Target, a Dps family protein from Bacteria (possibly one domain of it): METVKKMNSYLADLAVMNVKLHNLHWNVVGKQFVSIHKFTEELYEDLFEKYDAVAEELKMLGEIPASTMVEYLKITDVKEESPRAFTVEEVLDHLVSDLNILKTKALHIRKSASEEDSFAVANMMEDHSSEYNKNLWFLKAMLAA
Starting binder, a 78-residue minibinder: SREAAELRAARRAFRRNRIRNLRRQIARRLSELRAAEDGGDGPGGNPEYLFFARFRLRKLRRMLVIQLLKSWRDDDDD

Predicted complex (target, then binder):
Amino acid sequence: METVKKMNSYLADLAVMNVKLHNLHWNVVGKQFVSIHKFTEELYEDLFEKYDAVAEELKMLGEIPASTMVEYLKITDVKEESPRAFTVEEVLDHLVSDLNILKTKALHIRKSASEEDSFAVANMMEDHSSEYNKNLWFLKAMLAA
Amino acid sequence: SREAAELRAARRAFRRNRIRNLRRQIARRLSELRAAEDGGDGPGGNPEYLFFARFRLRKLRRMLVIQLLKSWRDDDDD
């Protein structure tokens, strides 16, 4: 099922993002450290809930979700970063890039799920994209400043 | 600073949107679950489906409570 394949690809991104966001959360440096530290924490908590929700939606479709790091690393489009210090601008750039990847995949799943009458999945992806749109709006405003 | 204030405003706006979406998800999931419990046709009659559907609903309610508590903390950050 095309929707299931897309959901597993998105699941891999969400899983890898948890590790990447912790790297950024711990290793950001600069005057805005506290704000970025808090923002990345909220984000990885939120994305981890999305990760669980997507996996359990796959279970409700009668599927076994992709659930190993080896599988995730093979299919993710999220690029990992070596542990290092990151400036605030570097963190914001990574977040914009990665949230766009997640948003694009959520919208592709929504379209496929709607075509297959999988409305619970489509509705979930609408909510995910709404949240990504809000995050991207503020992050882009921060970078433009 | 101005950037810190903008990030706080972004977090508040994002949380309000998330709370709205959680309320929508809870309402939809409850309606679907009630229909599945009453009907028996289609995937809703499957015990595995019913288990995960009920489990998901409980998690959504917990997430809503957490977001509401965090919303109270956001107001204190001003």

Dps proteins are best known for protecting bacterial DNA and storing iron. The site used here lies almost entirely on helices and has two characters. One part is acidic, with target residues Glu42, Asp46, Glu49, Asp52, Glu56, Glu57, Asp127 and Glu131. The other is nonpolar, with Met60 in one area and Trp137, Phe138, Ala141 and Met142 in another.

The binder lays two helices across this surface. Helix 1 carries Leu7, Ala10, Phe14, Arg18, Asn21, Gln25 and Arg29; helix 2 carries Tyr49, Phe52, Arg56 and Lys59. Many of its arginines pair with the target's acids. The structures are models, and whether a swap strengthens, weakens or preserves binding is a computed judgement, not a measurement.

Each mutant below is compared with the running best, which at first is the starting binder.

## Mutant 1: Q25Y

Binder Gln25, on helix 1, hydrogen-bonds to target Asp127. The swap puts a large aromatic ring there. Computed binding goes down, so the starting binder remains the running best. The model finds no dependable placement for Tyr25. A likely reason is that the bulkier ring fits poorly where a slimmer polar side chain sat.

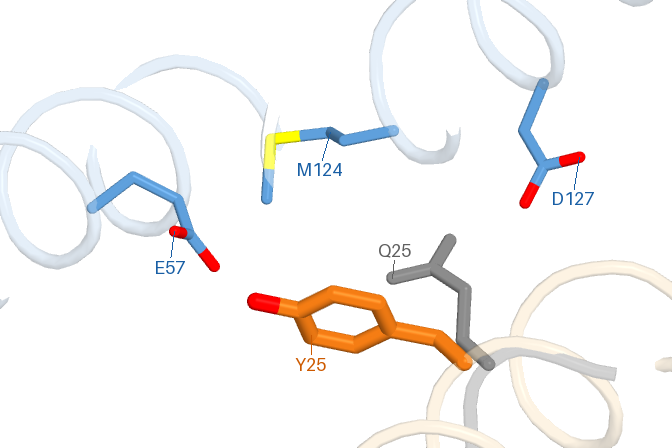
Q25Y beside target residues Glu57, Met124 and Asp127, with the old side chain in gray, the new one in orange and the target in blue. Throughout, dashed lines are the polar contacts of just the one model drawn; the text follows the consensus of the predictions, so the two can differ.

## Mutant 2: R15Q and E32D

Both swaps are on helix 1. Arg15 forms a salt bridge with target Glu42, while Glu32 only grazes target Ala120. With the two swaps together, computed binding goes down, and the running best is unchanged. Neither new side chain is placed reliably. Neutral Gln15 cannot form a salt bridge with Glu42, which probably contributes, but the pair is not separated.

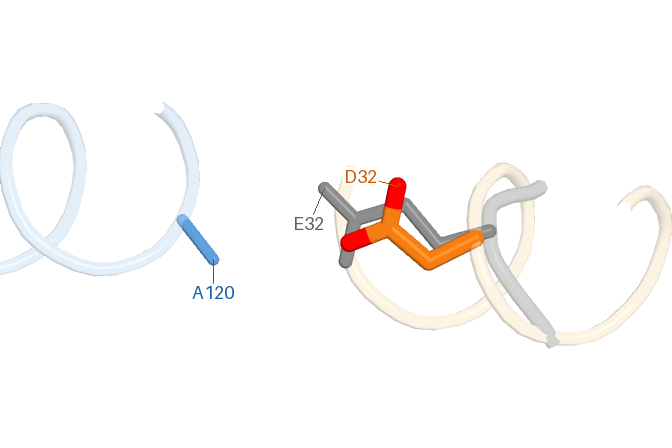
E32D laid onto the earlier design's pose, near target Ala120.

## Mutant 3: F14L and F52W

Phe14, on helix 1, packs against target Asp46, Glu131, Lys134 and Asn135. Phe52, on helix 2, packs against target Lys59 and Met60. This time computed binding stays about level, and the swaps are not carried forward. Leu14 keeps Asn135 and reaches Phe39 but leaves the other three; Trp52 adds Glu56. Salt bridges from binder Glu48 and Arg56 disappear. Gains and losses may roughly cancel.

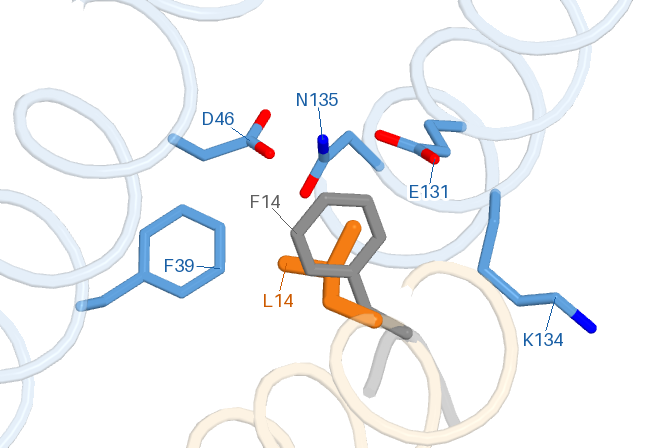
F14L among target residues Phe39, Asp46, Glu131, Lys134 and Asn135.

## Mutant 4: Q25K and F52M

Gln25 again starts with its hydrogen bond to target Asp127, and Phe52 with its packing on Lys59 and Met60. The swaps bring a positive charge to helix 1 and a flexible, non-aromatic side chain to helix 2. Down goes computed binding, and the running best stands. Neither new residue has a trustworthy position. A lysine near an aspartate looks reasonable on charge alone, so the contacts do not explain the result.

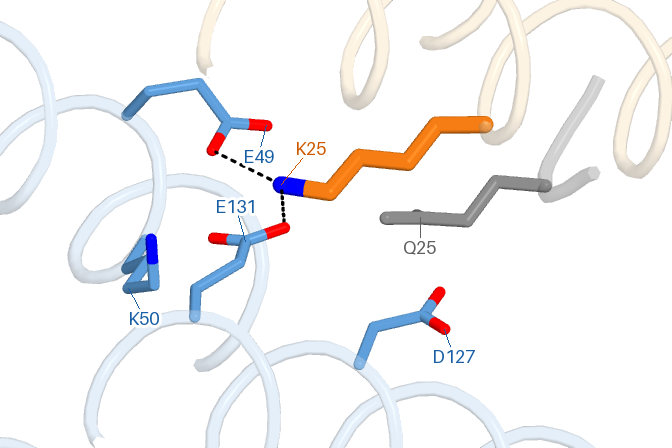
Q25K near target residues Glu49, Lys50, Asp127 and Glu131.

## Mutant 5: R29K

Arg29, on helix 1, forms a salt bridge with target Glu57. Lysine keeps the positive charge but has a different shape and end group. Computed binding still goes down, and Arg29 is retained. The model gives no firm position for Lys29. Since the charge is conserved, charge alone cannot be the reason; arginine's larger end group may matter here.

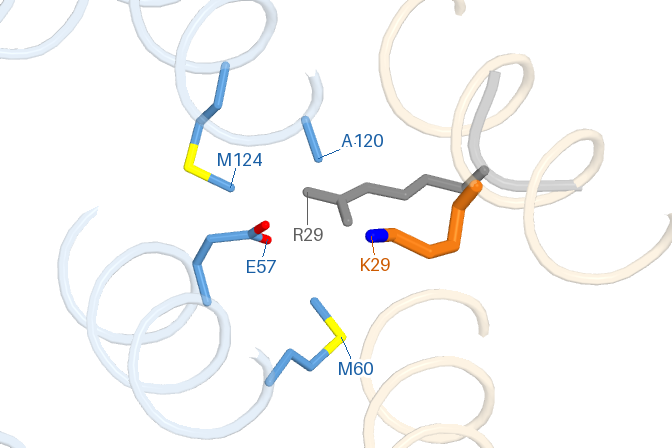
R29K laid onto the earlier design's pose, with target residues Glu57, Met60, Ala120 and Met124.

## Mutant 6: N21H and R56M

Asn21, on helix 1, hydrogen-bonds through its side chain to the backbone of target Asp127 and also to Glu131. Arg56, on helix 2, forms salt bridges with target Glu49, Asp52 and Glu56 and packs on the target's Ala53. Swapping both makes computed binding go down, so neither is kept. Both replacements are placed without confidence. Uncharged Met56 cannot pair with three acids, a plausible part of the cost, though His21 may share it.

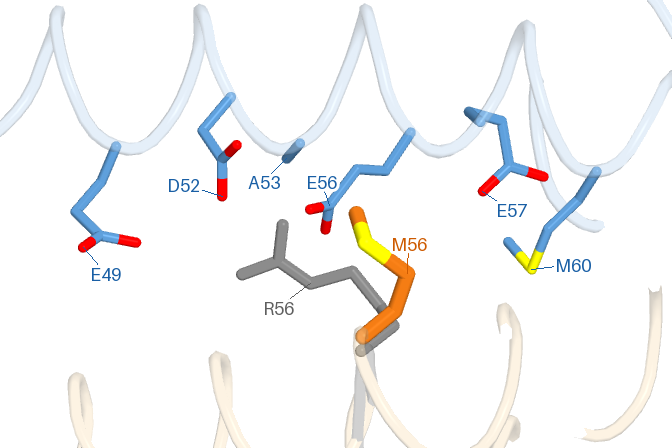
R56M laid onto the earlier design's pose, amid target residues Glu49, Asp52, Ala53, Glu56, Glu57 and Met60.

## Mutant 7: E32L and D77L

Glu32, on helix 1, barely meets target Ala120, and Asp77, near the end of helix 2, has no steady contact with the target. Both become leucine. Computed binding is about unchanged, and the running best stays as it was. Leu32 now packs on Ala120, while Leu77 still touches nothing steadily; elsewhere, Asn17 loses its hydrogen bond to target Ser130. The small nonpolar gain may be offset by that loss.

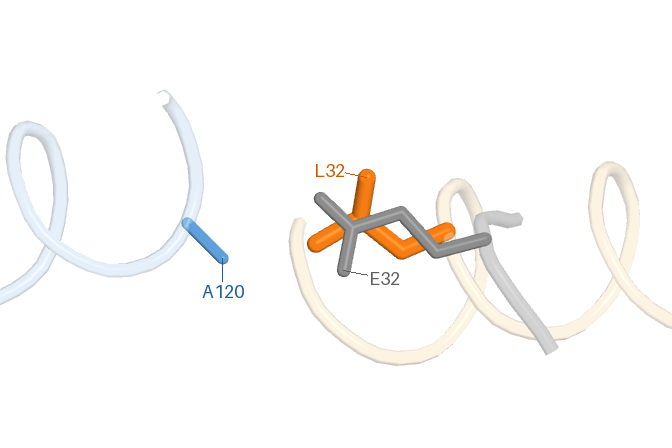
E32L beside target Ala120.

## Mutant 8: L7I and R29N

Leu7, on helix 1, packs on target Ser35 and Met142; Arg29 holds its salt bridge with Glu57. Isoleucine is a branched relative of leucine, whereas asparagine removes a charge. Computed binding goes down for the pair, and neither swap is adopted. No clear placement emerges for either. Losing the charge opposite Glu57 is a likely contributor, but Ile7 cannot be cleared.

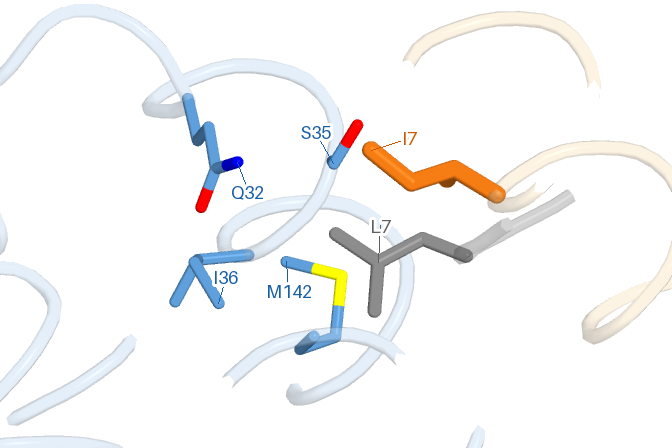
L7I with target residues Gln32, Ser35, Ile36 and Met142.

## Mutant 9: N17D and Q25H

Asn17, on helix 1, hydrogen-bonds to target Ser130 and packs on Lys134, while Gln25 hydrogen-bonds to Asp127. The swaps introduce an acid and a histidine. The pair sends computed binding down, leaving the running best in place. Neither contact is modelled securely. Asp17 could suit Lys134, yet it also adds negative charge to a largely acidic neighborhood, which may hurt.

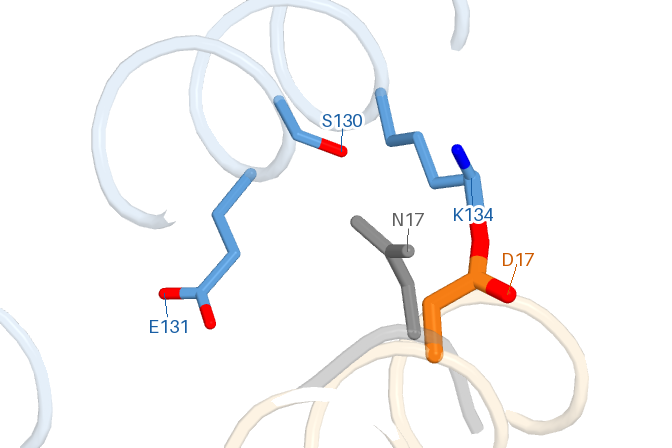
N17D near target residues Ser130, Glu131 and Lys134.

## Mutant 10: R18K

Arg18, on helix 1, forms a salt bridge with target Asp46 and packs on Glu131. The swap to lysine preserves its positive charge. Computed binding goes up, and R18K joins the running best. Lys18 keeps Asp46 and adds a salt bridge with Glu131, though it sits close to the like-charged Lys50. Pairing with two acids instead of one probably outweighs that repulsion.

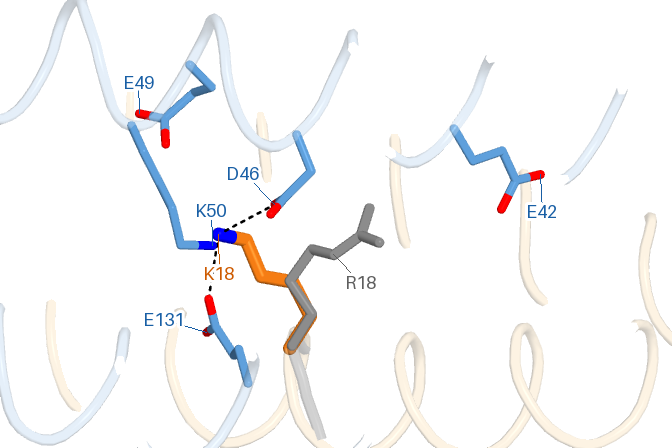
R18K among target residues Glu42, Asp46, Glu49, Lys50 and Glu131.

## Mutant 11: F14Y and R73K

In the running best, Phe14 packs on target Glu131, Lys134 and Asn135, and Arg73, on helix 2, forms a salt bridge with Glu42. Tyrosine keeps the ring and adds a hydroxyl; lysine keeps the charge. Up goes computed binding again, and both swaps are carried forward. Tyr14 holds the same three contacts. Lys73 loses steady contact, but binder Lys70 now pairs with Glu42, and binder Glu6 hydrogen-bonds to Trp137. The polar hydroxyl may suit these polar neighbors, though the gain belongs to the pair.

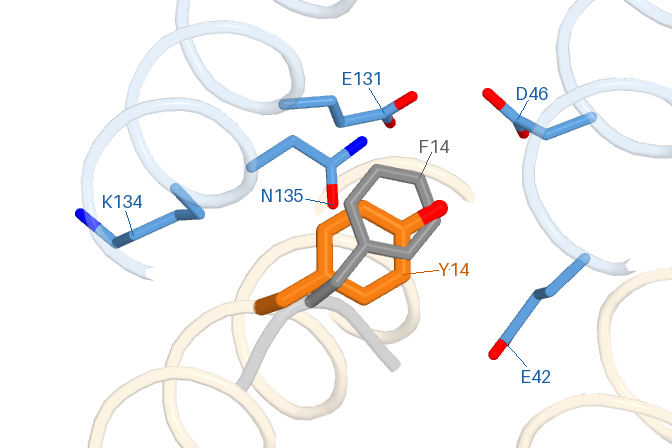
F14Y beside target residues Glu42, Asp46, Glu131, Lys134 and Asn135.

## Mutant 12: A10S and F55Y

Ala10, on helix 1, packs on target Trp137 and Phe138. Phe55, on helix 2, only skims target Glu56. Each swap adds a hydroxyl. Computed binding goes down a long way, and the running best is kept. Neither new side chain settles into a believable position. A polar group facing two aromatic residues is a likely problem at position 10, but F55Y may contribute.

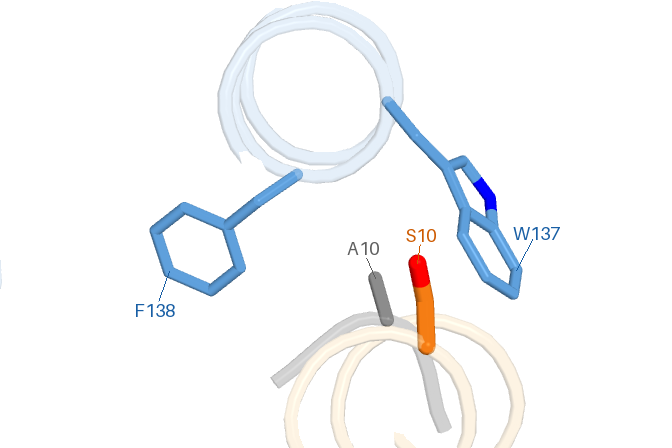
A10S laid onto the earlier design's pose, facing target Trp137 and Phe138.

## Mutant 13: Y49A

Tyr49, on helix 2, packs on target Met60. Alanine removes nearly all of that side chain. Computed binding goes down, so Tyr49 stays. Ala49 still touches Met60, but binder Arg56 loses its packing on target Glu56. The smaller side chain presumably covers less of the methionine.

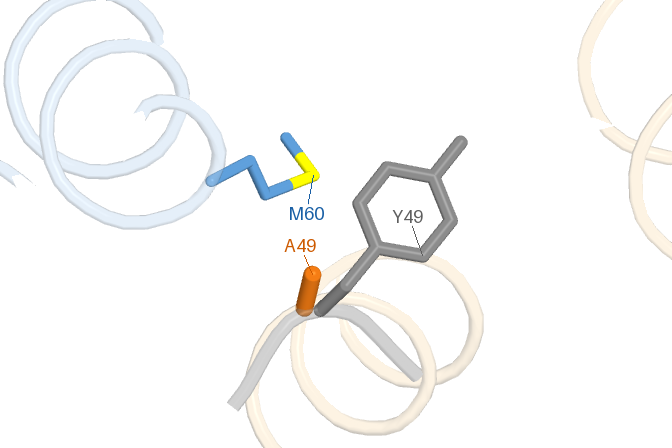
Y49A against target Met60.

## Mutant 14: A10R

Ala10 is tested alone, again starting from its packing on target Trp137 and Phe138. Arginine is long and charged. The result is a large drop: computed binding goes far down, and alanine remains. The model cannot place Arg10 with assurance. A charge, and perhaps sheer length, seems ill suited to this nonpolar patch.

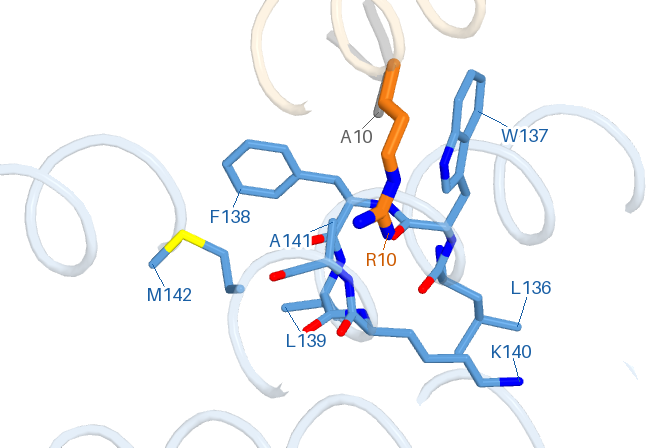
A10R laid onto the earlier design's pose, near target residues Leu136 through Met142.

## Mutant 15: L7F and A10M

Leu7 now packs on target Phe138, Ala141 and Met142, and Ala10 on Trp137 and Phe138. Both swaps enlarge nonpolar side chains. Computed binding goes up, and the two enter the running best together. Phe7 keeps its three partners, while Met10 keeps its two and adds Ala141. Some contacts from binder Glu3 and Glu6 vanish, including the hydrogen bond to Trp137. Larger nonpolar surfaces on a nonpolar patch probably repay that, though the swaps are not tested apart.

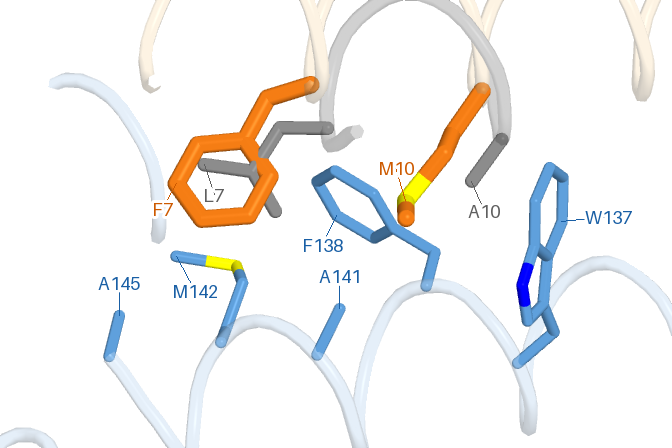
L7F and A10M over target residues Trp137, Phe138, Ala141, Met142 and Ala145.

## Mutant 16: Y14Q and R24K

Tyr14 packs on target Glu131, Lys134 and Asn135; Arg24, also on helix 1, forms a salt bridge with Asp127. The swaps remove a ring from one position and conserve charge at the other. Computed binding goes down sharply, and neither is kept. Gln14 hydrogen-bonds to the backbone of Lys134 and to Asn135, and Lys24 retains its salt bridge. Binder Arg11 loses a hydrogen bond to Asn135. The missing ring is the likelier cause, since the new polar contacts do not make up for it.

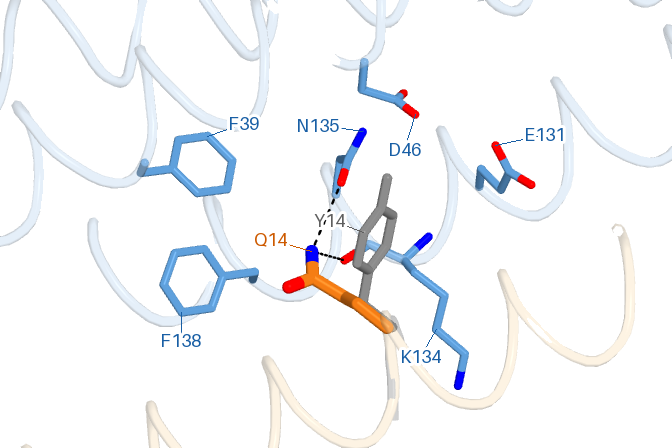
Y14Q with target residues Phe39, Asp46, Glu131, Lys134, Asn135 and Phe138.

## Mutant 17: R56H

Arg56 now packs on target Ala53 and Glu56 and forms a salt bridge with Glu56. Histidine is shorter and usually less charged. With this single swap, computed binding goes down, and arginine stays. His56 only brushes Ala53, Glu56 and Met124. The lost salt bridge is a reasonable explanation.

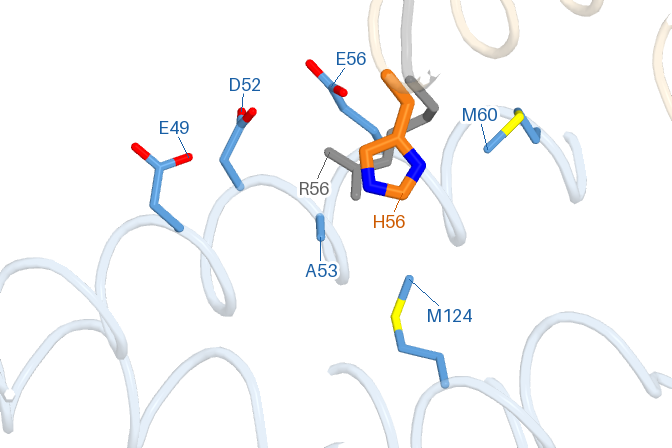
R56H around target residues Glu49, Asp52, Ala53, Glu56, Met60 and Met124.

## Mutant 18: N17S and K18E

Asn17 hydrogen-bonds to target Ser130 and packs on Lys134. Its neighbor Lys18 pairs with Asp46 and Glu131, close to Lys50. One swap shortens a polar side chain; the other reverses a charge. Computed binding goes far down, and both originals remain. Neither replacement is modelled with certainty. Glu18 would face two acids with a like charge, probably a heavy cost, although Ser17 may add to it.

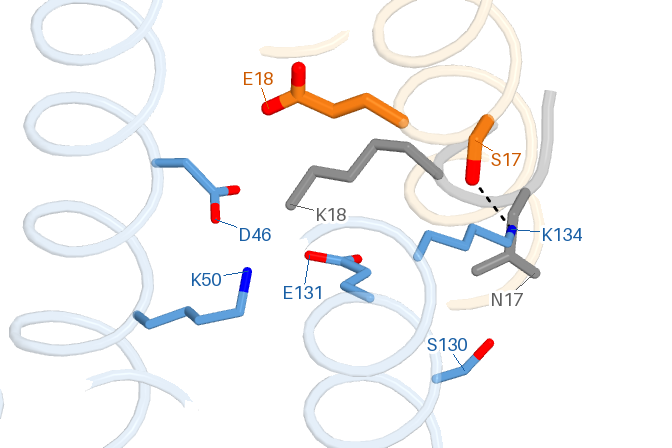
K18E and N17S near target residues Asp46, Lys50, Ser130, Glu131 and Lys134.

## Mutant 19: A13S and A53G

The binder's Ala13, on helix 1, lightly touches target Lys134 and Trp137; the binder's own Ala53, on helix 2, lightly touches target Met60. Computed binding goes down with both swaps, and the running best holds. Ser13 gains a hydrogen bond to Lys134, and Arg56 regains a salt bridge with Glu49. But binder Arg11 loses its packing on Phe39 and Phe138 and its hydrogen bond to Asn135, which may outweigh those gains.

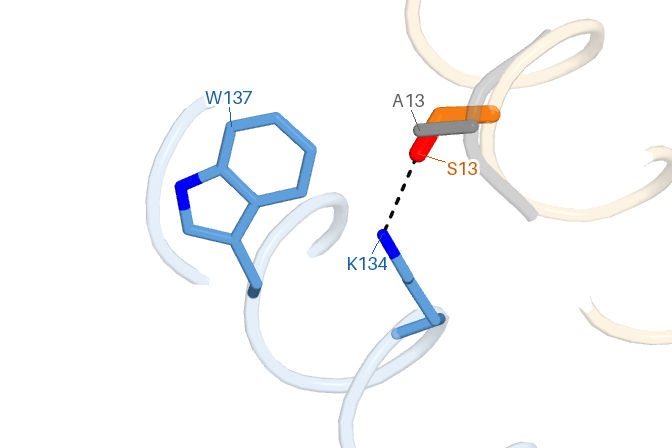
A13S beside target Lys134 and Trp137.

## The best design

The overall best is the running best after mutant 15. It carries L7F, A10M, F14Y, R18K and R73K, and its computed binding is far above the start.

Final binder: SREAAEFRAMRRAYRRNKIRNLRRQIARRLSELRAAEDGGDGPGGNPEYLFFARFRLRKLRRMLVIQLLKSWKDDDDD

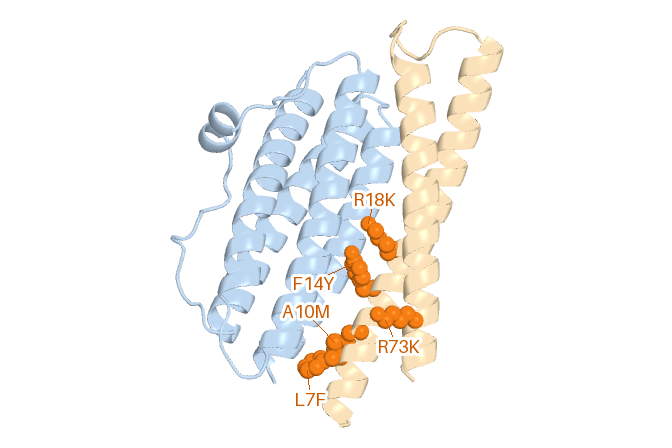
The whole final complex, with the target in pale blue, the binder in pale orange and the side chains that differ from the start as orange spheres.

## What this target wants from a binder

The predictions favor matching each part of the site with its own chemistry. Against Trp137, Phe138, Ala141 and Met142, positions 7 and 10 favor larger nonpolar side chains, Phe and Met, though these were tested only together. Arginine at 10 is strongly disfavored by itself; serine there also fares badly, but alongside another swap.

Position 14 seems to want an aromatic ring. Tyr belongs to an improved pair, Leu to a neutral one and Gln to a much poorer one. At 49, Tyr is clearly preferred to Ala over Met60.

Along the acidic stretch, positive charge helps, but the exact side chain matters. Position 18 prefers Lys to Arg, while 29 prefers Arg to Lys, so the two are not interchangeable. Arg56 is worth keeping, since His alone lowers computed binding. Reversing the charge at 18 is best avoided, though that evidence includes a second swap. Gln25 beats Tyr in a direct test, and Lys and His do no better in pairs.

Positions 32 and 77 offer little: leucine at both changes almost nothing. The safest course is to keep the charged and polar contacts that already work, and to add nonpolar bulk only where the target is nonpolar too.